User: The target is a bacterial lactoylglutathione lyase, with this sequence: MRYLHTMVRVKDLDASLAFYTTLFGLEEIRRHENEKGRFTLVFLAARDDLDRARSEKAPCLELTYNWDTEDYSGGRNFGHLAYEVDDIYAICQKLMENGITINRPPRDGNMAFVRSPDGISIEILQKGSPLPAAEPWASMGNTGVW

The starting design is an 80-residue minibinder: GKKFESKEEIKKWKRKEDKVFYYALAIVFRNNELEEVVRQLKQFENGDEKIKRMLNVLVKFGRYEEAKELLEKYPEIFGV

This is the structural model for those sequences.
Amino acid sequence: MRYLHTMVRVKDLDASLAFYTTLFGLEEIRRHENEKGRFTLVFLAARDDLDRARSEKAPCLELTYNWDTEDYSGGRNFGHLAYEVDDIYAICQKLMENGITINRPPRDGNMAFVRSPDGISIEILQKGSPLPAAEPWASMGNTGVW
Amino acid sequence: GKKFESKEEIKKWKRKEDKVFYYALAIVFRNNELEEVVRQLKQFENGDEKIKRMLNVLVKFGRYEEAKELLEKYPEIFGV
């Protein structure tokens, strides 16, 4: 058994690709459009997974964009995606500067939570040891739910 | 526009076009080089549509200064 991907539906493909690739740092490795079914699938991989994701098709995040407008809700039972990053302060700074709420800031230099444009919860973990505590993160409060 | 010999050529061209679009968004988000990005997007046959898509994304991410600049500098694209 091998884990391949998790799929999430996205209401606005342009906004989600701006979030996941431009801001968050994932890379698009594969795309499939189905004109009869009227949807687009986009497969994203983290930088450290690119060689494996391209050669073995895993691990990936799959975005499903239905061309006809739909409303999506998450419910209570889905938790979150999680990604390990080289510098948790750098990614949180980039996200915050670009209008993304840092729902749970990295006060201890180790863990943060944000949400996608569709409200998908995303855990961000510092690779290796926690970074030394630093402002504005160390004193930043929680915002919203994650 | 563009002539294609096969469905695979159409798919490859669309993927390249989309990559240019998302790269252009990255430039605007990072460096606010709006005029250069608009020039690059206008090289496509559907360039005005791409600029409208960019405005929508900027608004969704709260980039109101950049969105305002687009509307002010390129009113002909937005019908204002």

Which part of the target is the site?

Expert: It is mostly helical, covering target D14, A15, L17 to F19, T21 to L23, K94 and N98. Strands contribute E28, R31 and E33, and loops add G99, I100 and P117. All structures and binding outcomes here are computed, not measured. Each round is compared with the best design so far, called the reference.

User: Round 1 makes the substitution K60Y in binder helix 3. What happens?

Expert: The starting design has no reliable placement on the target, so its contacts are unknown. The substitution is predicted to be harmful. The variant cannot be placed either, leaving the cause open.

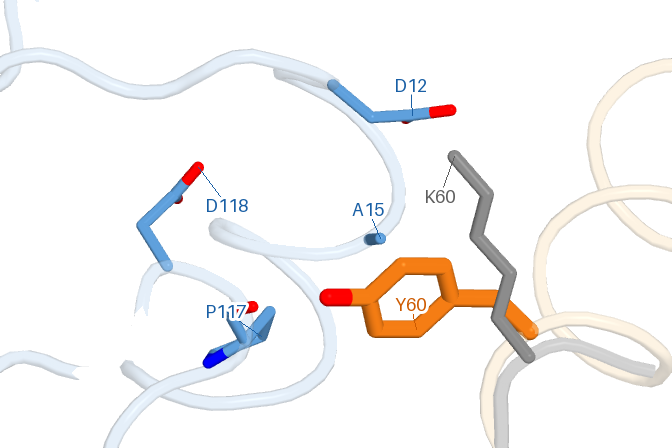
Binder K60Y, with the old side chain in gray, the new one in orange, and target D12, A15, P117 and D118 in blue. These views use one predicted model apiece and draw its polar contacts as dashes; the discussion ignores those that don't recur across predictions.

User: Round 2 pairs A26H with F29Y in helix 1. How does that fare?

Expert: Predicted affinity falls. Both positions become more polar, but with the pose still uncertain, no contact explains the loss.

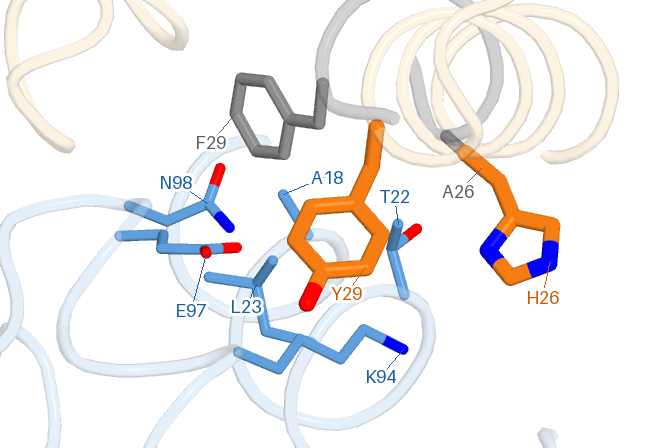
Binder A26H and F29Y, with target A18, T22, L23, K94 and N98.

User: What about round 3, L25R in helix 1 with F61L in helix 3?

Expert: The pair is inferior by the score. No dependable pose emerges, and the two effects cannot be separated.

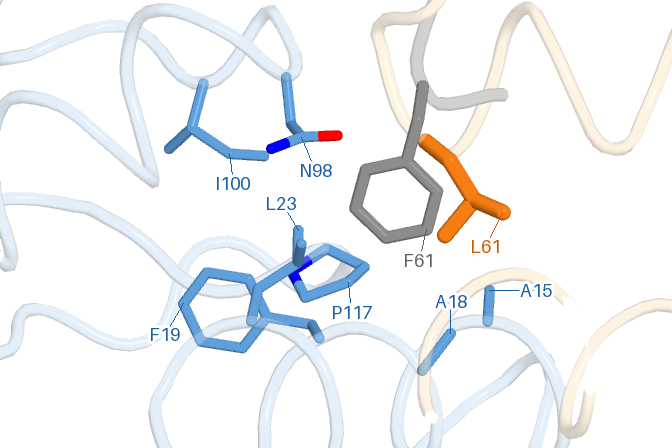
Binder F61L, with target A15, A18, F19, L23 and I100.

User: Round 4 reverses a charge in helix 3 with R53E. What follows?

Expert: It is expected to reduce affinity. The positive charge may be useful, though no trustworthy contacts show why.

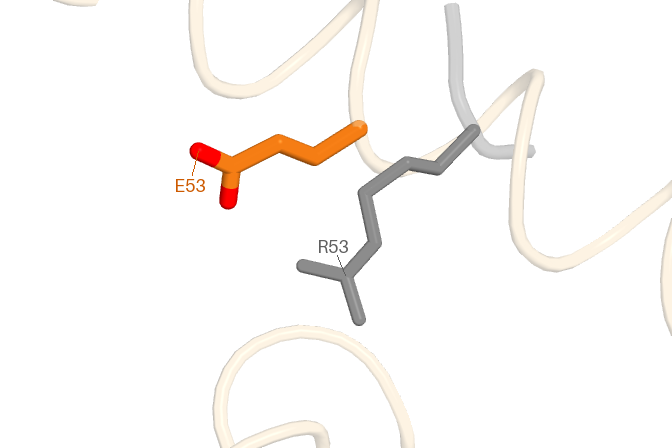
Binder R53E, with the old binder laid onto the new pose.

User: And round 5, which combines R53E with K14F in helix 1?

Expert: That is predicted to be damaging too, again without a settled pose to explain it. The starting design remains the reference.

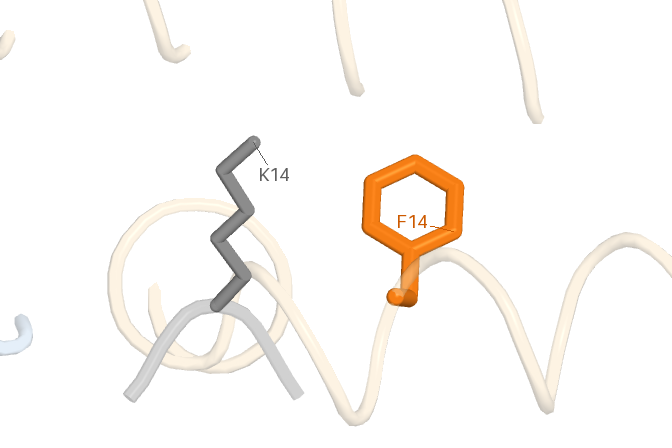
Binder K14F, with the old binder superimposed on the new pose.

User: Round 6 makes I27L in helix 1 and E33D in a loop. What is the result?

Expert: Predicted affinity rises, and both substitutions enter the reference. The binder now has a definable pose, yet neither L27 nor D33 consistently touches the target. The effect may be indirect, perhaps because leucine suits a helix better than isoleucine, but neither change is tested alone.

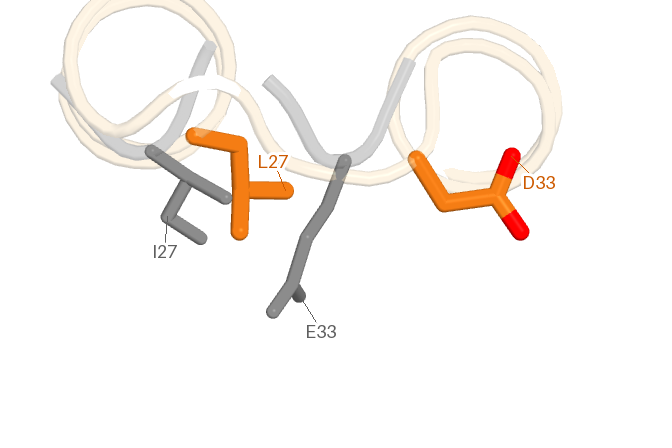
Binder I27L and E33D, with no target residue near enough to draw.

User: Round 7 is R63K. This binder loop arginine hydrogen-bonds to target N98. How does lysine compare?

Expert: It is far superior by the score and is carried forward. K63 also hydrogen-bonds to N98, so the contacts do not explain the gain. The smaller charged group may simply fit that spot more easily.

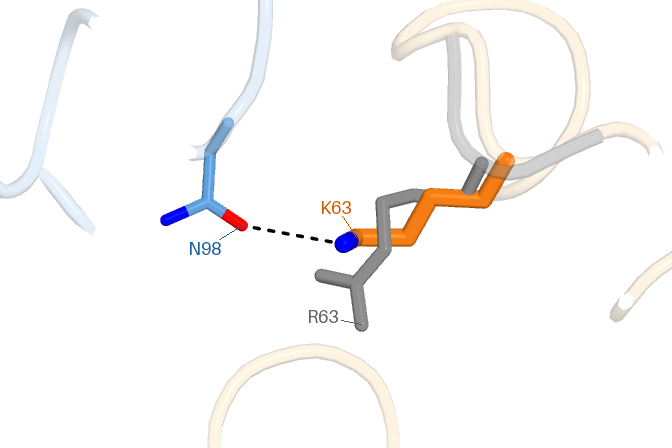
Binder R63K, with target N98.

User: Round 8 makes Y22L and K60A. Binder Y22, in helix 1, lies against target L17, T21 and E28 and hydrogen-bonds to E28. Binder K60 forms a salt bridge with target D12. What is predicted?

Expert: Predicted affinity falls sharply, and the binder can no longer be placed reliably. Leucine lacks tyrosine's ring and hydroxyl, and alanine cannot form a salt bridge, so either loss could be responsible.

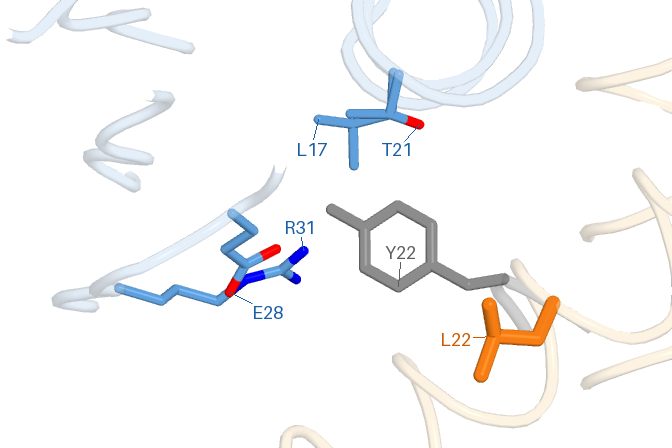
Binder Y22L laid onto the earlier pose, with target L17, T21, E28 and R31.

User: Round 9 makes L25M and F61Q. Binder L25 rests on target A18, while binder F61 sits against target A15, A18, F19, L23 and I100. How does it go?

Expert: The pair is predicted to be very harmful, and the pose becomes uncertain. Polar glutamine is probably a poor match for that nonpolar patch, although the methionine may contribute.

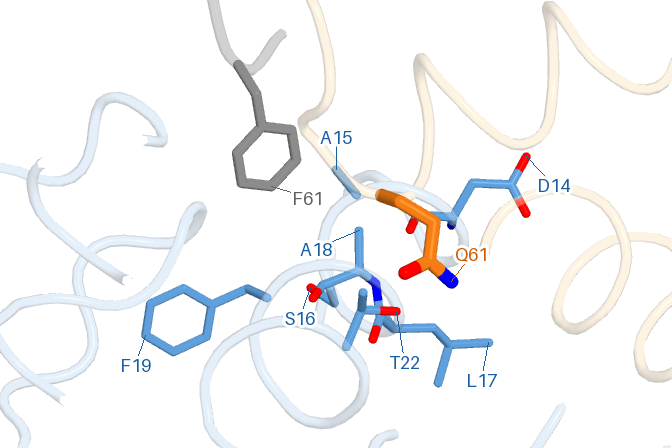
Binder F61Q laid onto the earlier pose, with target D14 through F19 and T22.

User: Round 10 makes Y22H and F29H. Binder Y22 meets target L17, T21 and E28, and binder F29 covers target A18, T22, L23 and N98. What do histidines do there?

Expert: They are expected to reduce affinity greatly, and no clear pose remains. Histidine is aromatic but smaller and more polar, which suggests that a ring alone is insufficient at one or both positions.

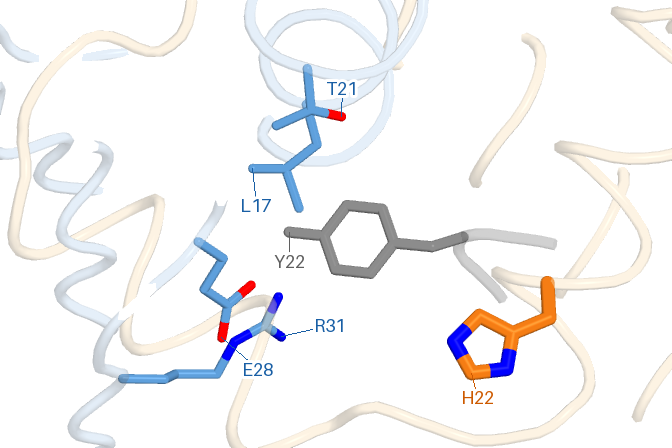
Binder Y22H laid onto the earlier pose, with target L17, T21, E28 and R31.

User: Round 11 makes K14R and R53N. Binder K14 forms a salt bridge with target E33. Binder R53 forms one with target D14 and also presses against it. What comes of that?

Expert: The variant is far inferior by the score and lacks a reliable placement. K14R keeps its charge while R53N loses it, so the bridge to target D14 is the likelier casualty, though the pairing leaves that unproven.

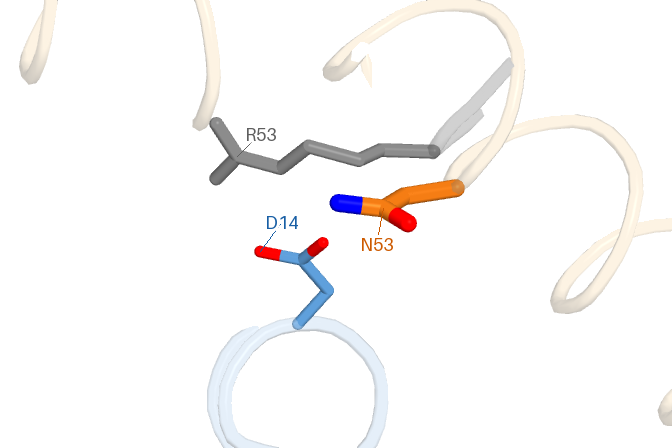
Binder R53N laid onto the earlier pose, with target D14.

User: Round 12 makes F21N in helix 1 and N56H in helix 3. Binder F21 leans on target D14, and binder N56 hydrogen-bonds to target D12. What is the effect?

Expert: Predicted affinity falls steeply, with the pose too doubtful to give new contacts. Asparagine offers much less packing surface than phenylalanine, and histidine may not reproduce the hydrogen bond. Either could matter.

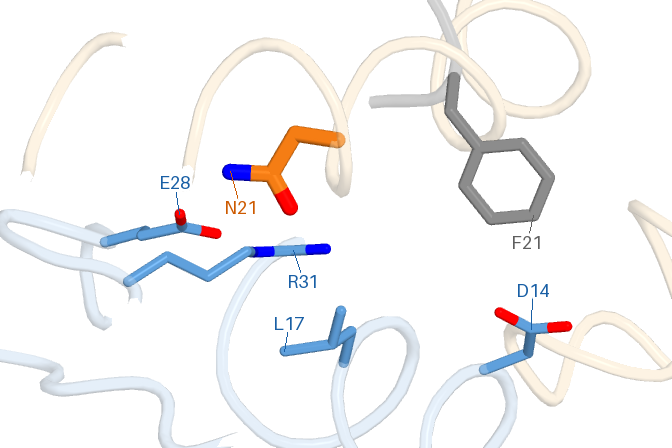
Binder F21N laid onto the earlier pose, with target D14, L17, E28 and R31.

User: Round 13 makes F29A and F61N. These binder rings share the patch around target A18 and L23. How does the design respond?

Expert: The change is predicted to be severely damaging, and the binder has no convincing pose. Removing both rings probably strips away much of the nonpolar contact, though their separate shares are unknown.

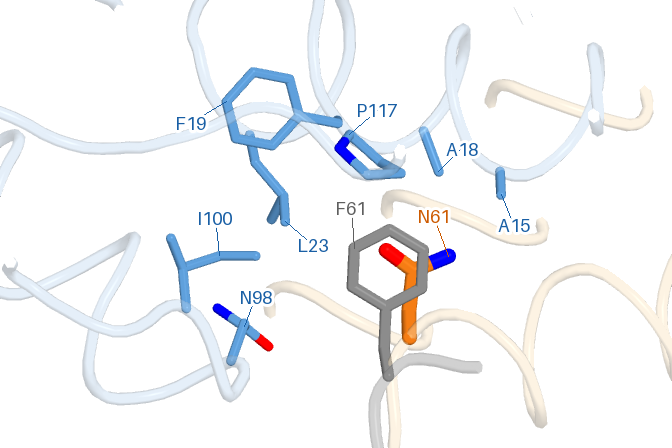
Binder F61N laid onto the earlier pose, with target A15, A18, F19, L23 and I100.

User: Round 14 is V37G in helix 2, where the valine has no consistent contact with the target. What happens?

Expert: It is expected to reduce affinity substantially. G37 makes no lasting contact either, but binder Y22 loses its packing against target T21 and E28, along with its hydrogen bond to E28. Glycine tends to destabilize helices, so it may loosen the fold that positions Y22. The round 7 design is still the reference.

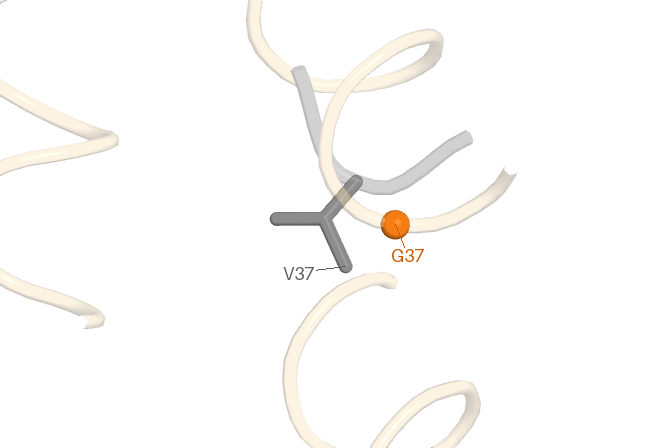
Binder V37G, with no target residue near enough to draw.

User: Round 15 makes D18K in helix 1 and K50R in helix 3. Binder D18 forms a salt bridge with target R31 but lies near the similarly charged target E28. Binder K50 has no regular partner on the target. What is the outcome?

Expert: The pair is predicted to be helpful and becomes the reference. K18 only grazes target E28, and R50 has no persistent contact. Elsewhere, binder F21 gains packing against target L17, while binder R53 loses its packing against target D14 and binder N56 its hydrogen bond to target D12. Relieving repulsion with E28 may outweigh the lost bridge, but K50R could also contribute.

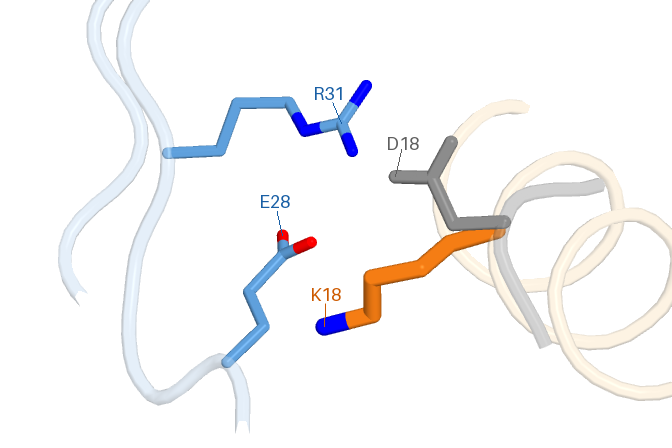
Binder D18K, with target E28 and R31.

User: Round 16 makes Y22K and R30T in helix 1. Binder Y22 still lies against target L17, T21 and E28, hydrogen-bonding to E28, and binder R30 sits near another positive charge, target K94. How does this compare?

Expert: It is far inferior by the score, so the reference stands. K22 forms a salt bridge with target E27, and T30 has no stable contact. Binder R53 and K63 gain packing against target D14 and N98 respectively, while binder F21 loses target L17. The new bridge and the removed repulsion seem unable to replace the tyrosine's contacts, although R30T may carry its own cost.

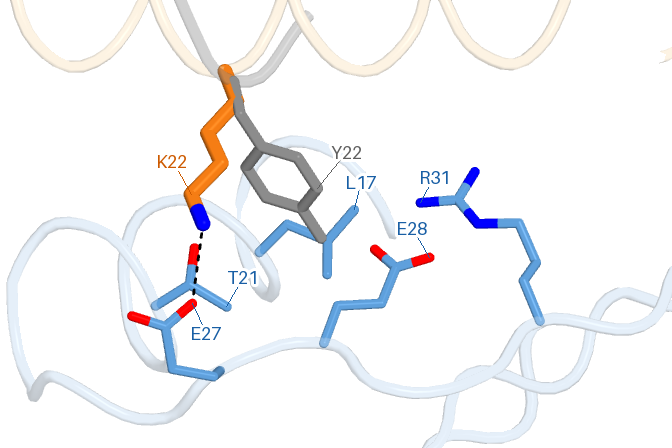
Binder Y22K, with target L17, T21, E27, E28 and R31.

User: Round 17 makes K18D and K63R. Binder K18 brushes target E28, and binder K63 hydrogen-bonds to target N98. What do the predictions say?

Expert: Predicted affinity falls a long way, and neither substitution is kept. D18 regains its salt bridge with target R31, R63 still bonds to N98, and binder R53 again packs against target D14. These contacts do not explain the loss, but it agrees with round 7, which isolates a preference for lysine at binder position 63.

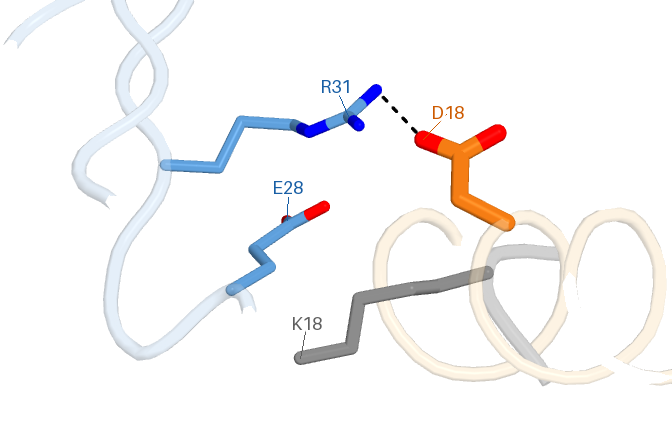
Binder K18D, with target E28 and R31.

User: Which design is best overall?

Expert: The round 15 design, carrying D18K, I27L, E33D, K50R and R63K, is far superior to the start by the score and has a confidently predicted interface. Its sequence is: GKKFESKEEIKKWKRKEKKVFYYALALVFRNNDLEEVVRQLKQFENGDERIKRMLNVLVKFGKYEEAKELLEKYPEIFGV

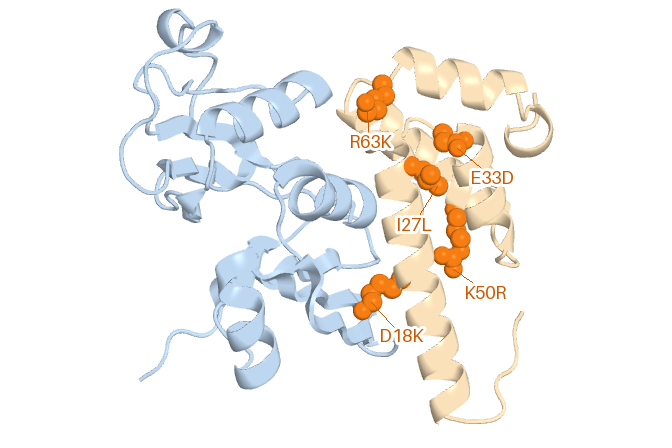
The whole final complex, with the target pale blue, the binder pale orange and the side chains that differ from the start as orange spheres.

User: What does this target want from a binder?

Expert: The predictions favor large nonpolar side chains on binder helices 1 and 3. Binder F29 and F61 cover the patch around target A18 and L23, with binder L25 alongside. Binder F21 lies against target D14 and L17, and binder Y22 combines ring packing with a hydrogen bond to target E28. The evidence for these positions comes from paired substitutions, so their individual weights are uncertain.

Around that core, the predictions favor arginine at binder position 53, opposite target D14, and lysine over arginine at 63, beside target N98. Lysine may also suit binder position 18 better than an acid near target E28. They argue against making the aromatic positions smaller or more polar, trading ring packing for a salt bridge, or putting glycine at binder position 37, even though it lies outside the interface.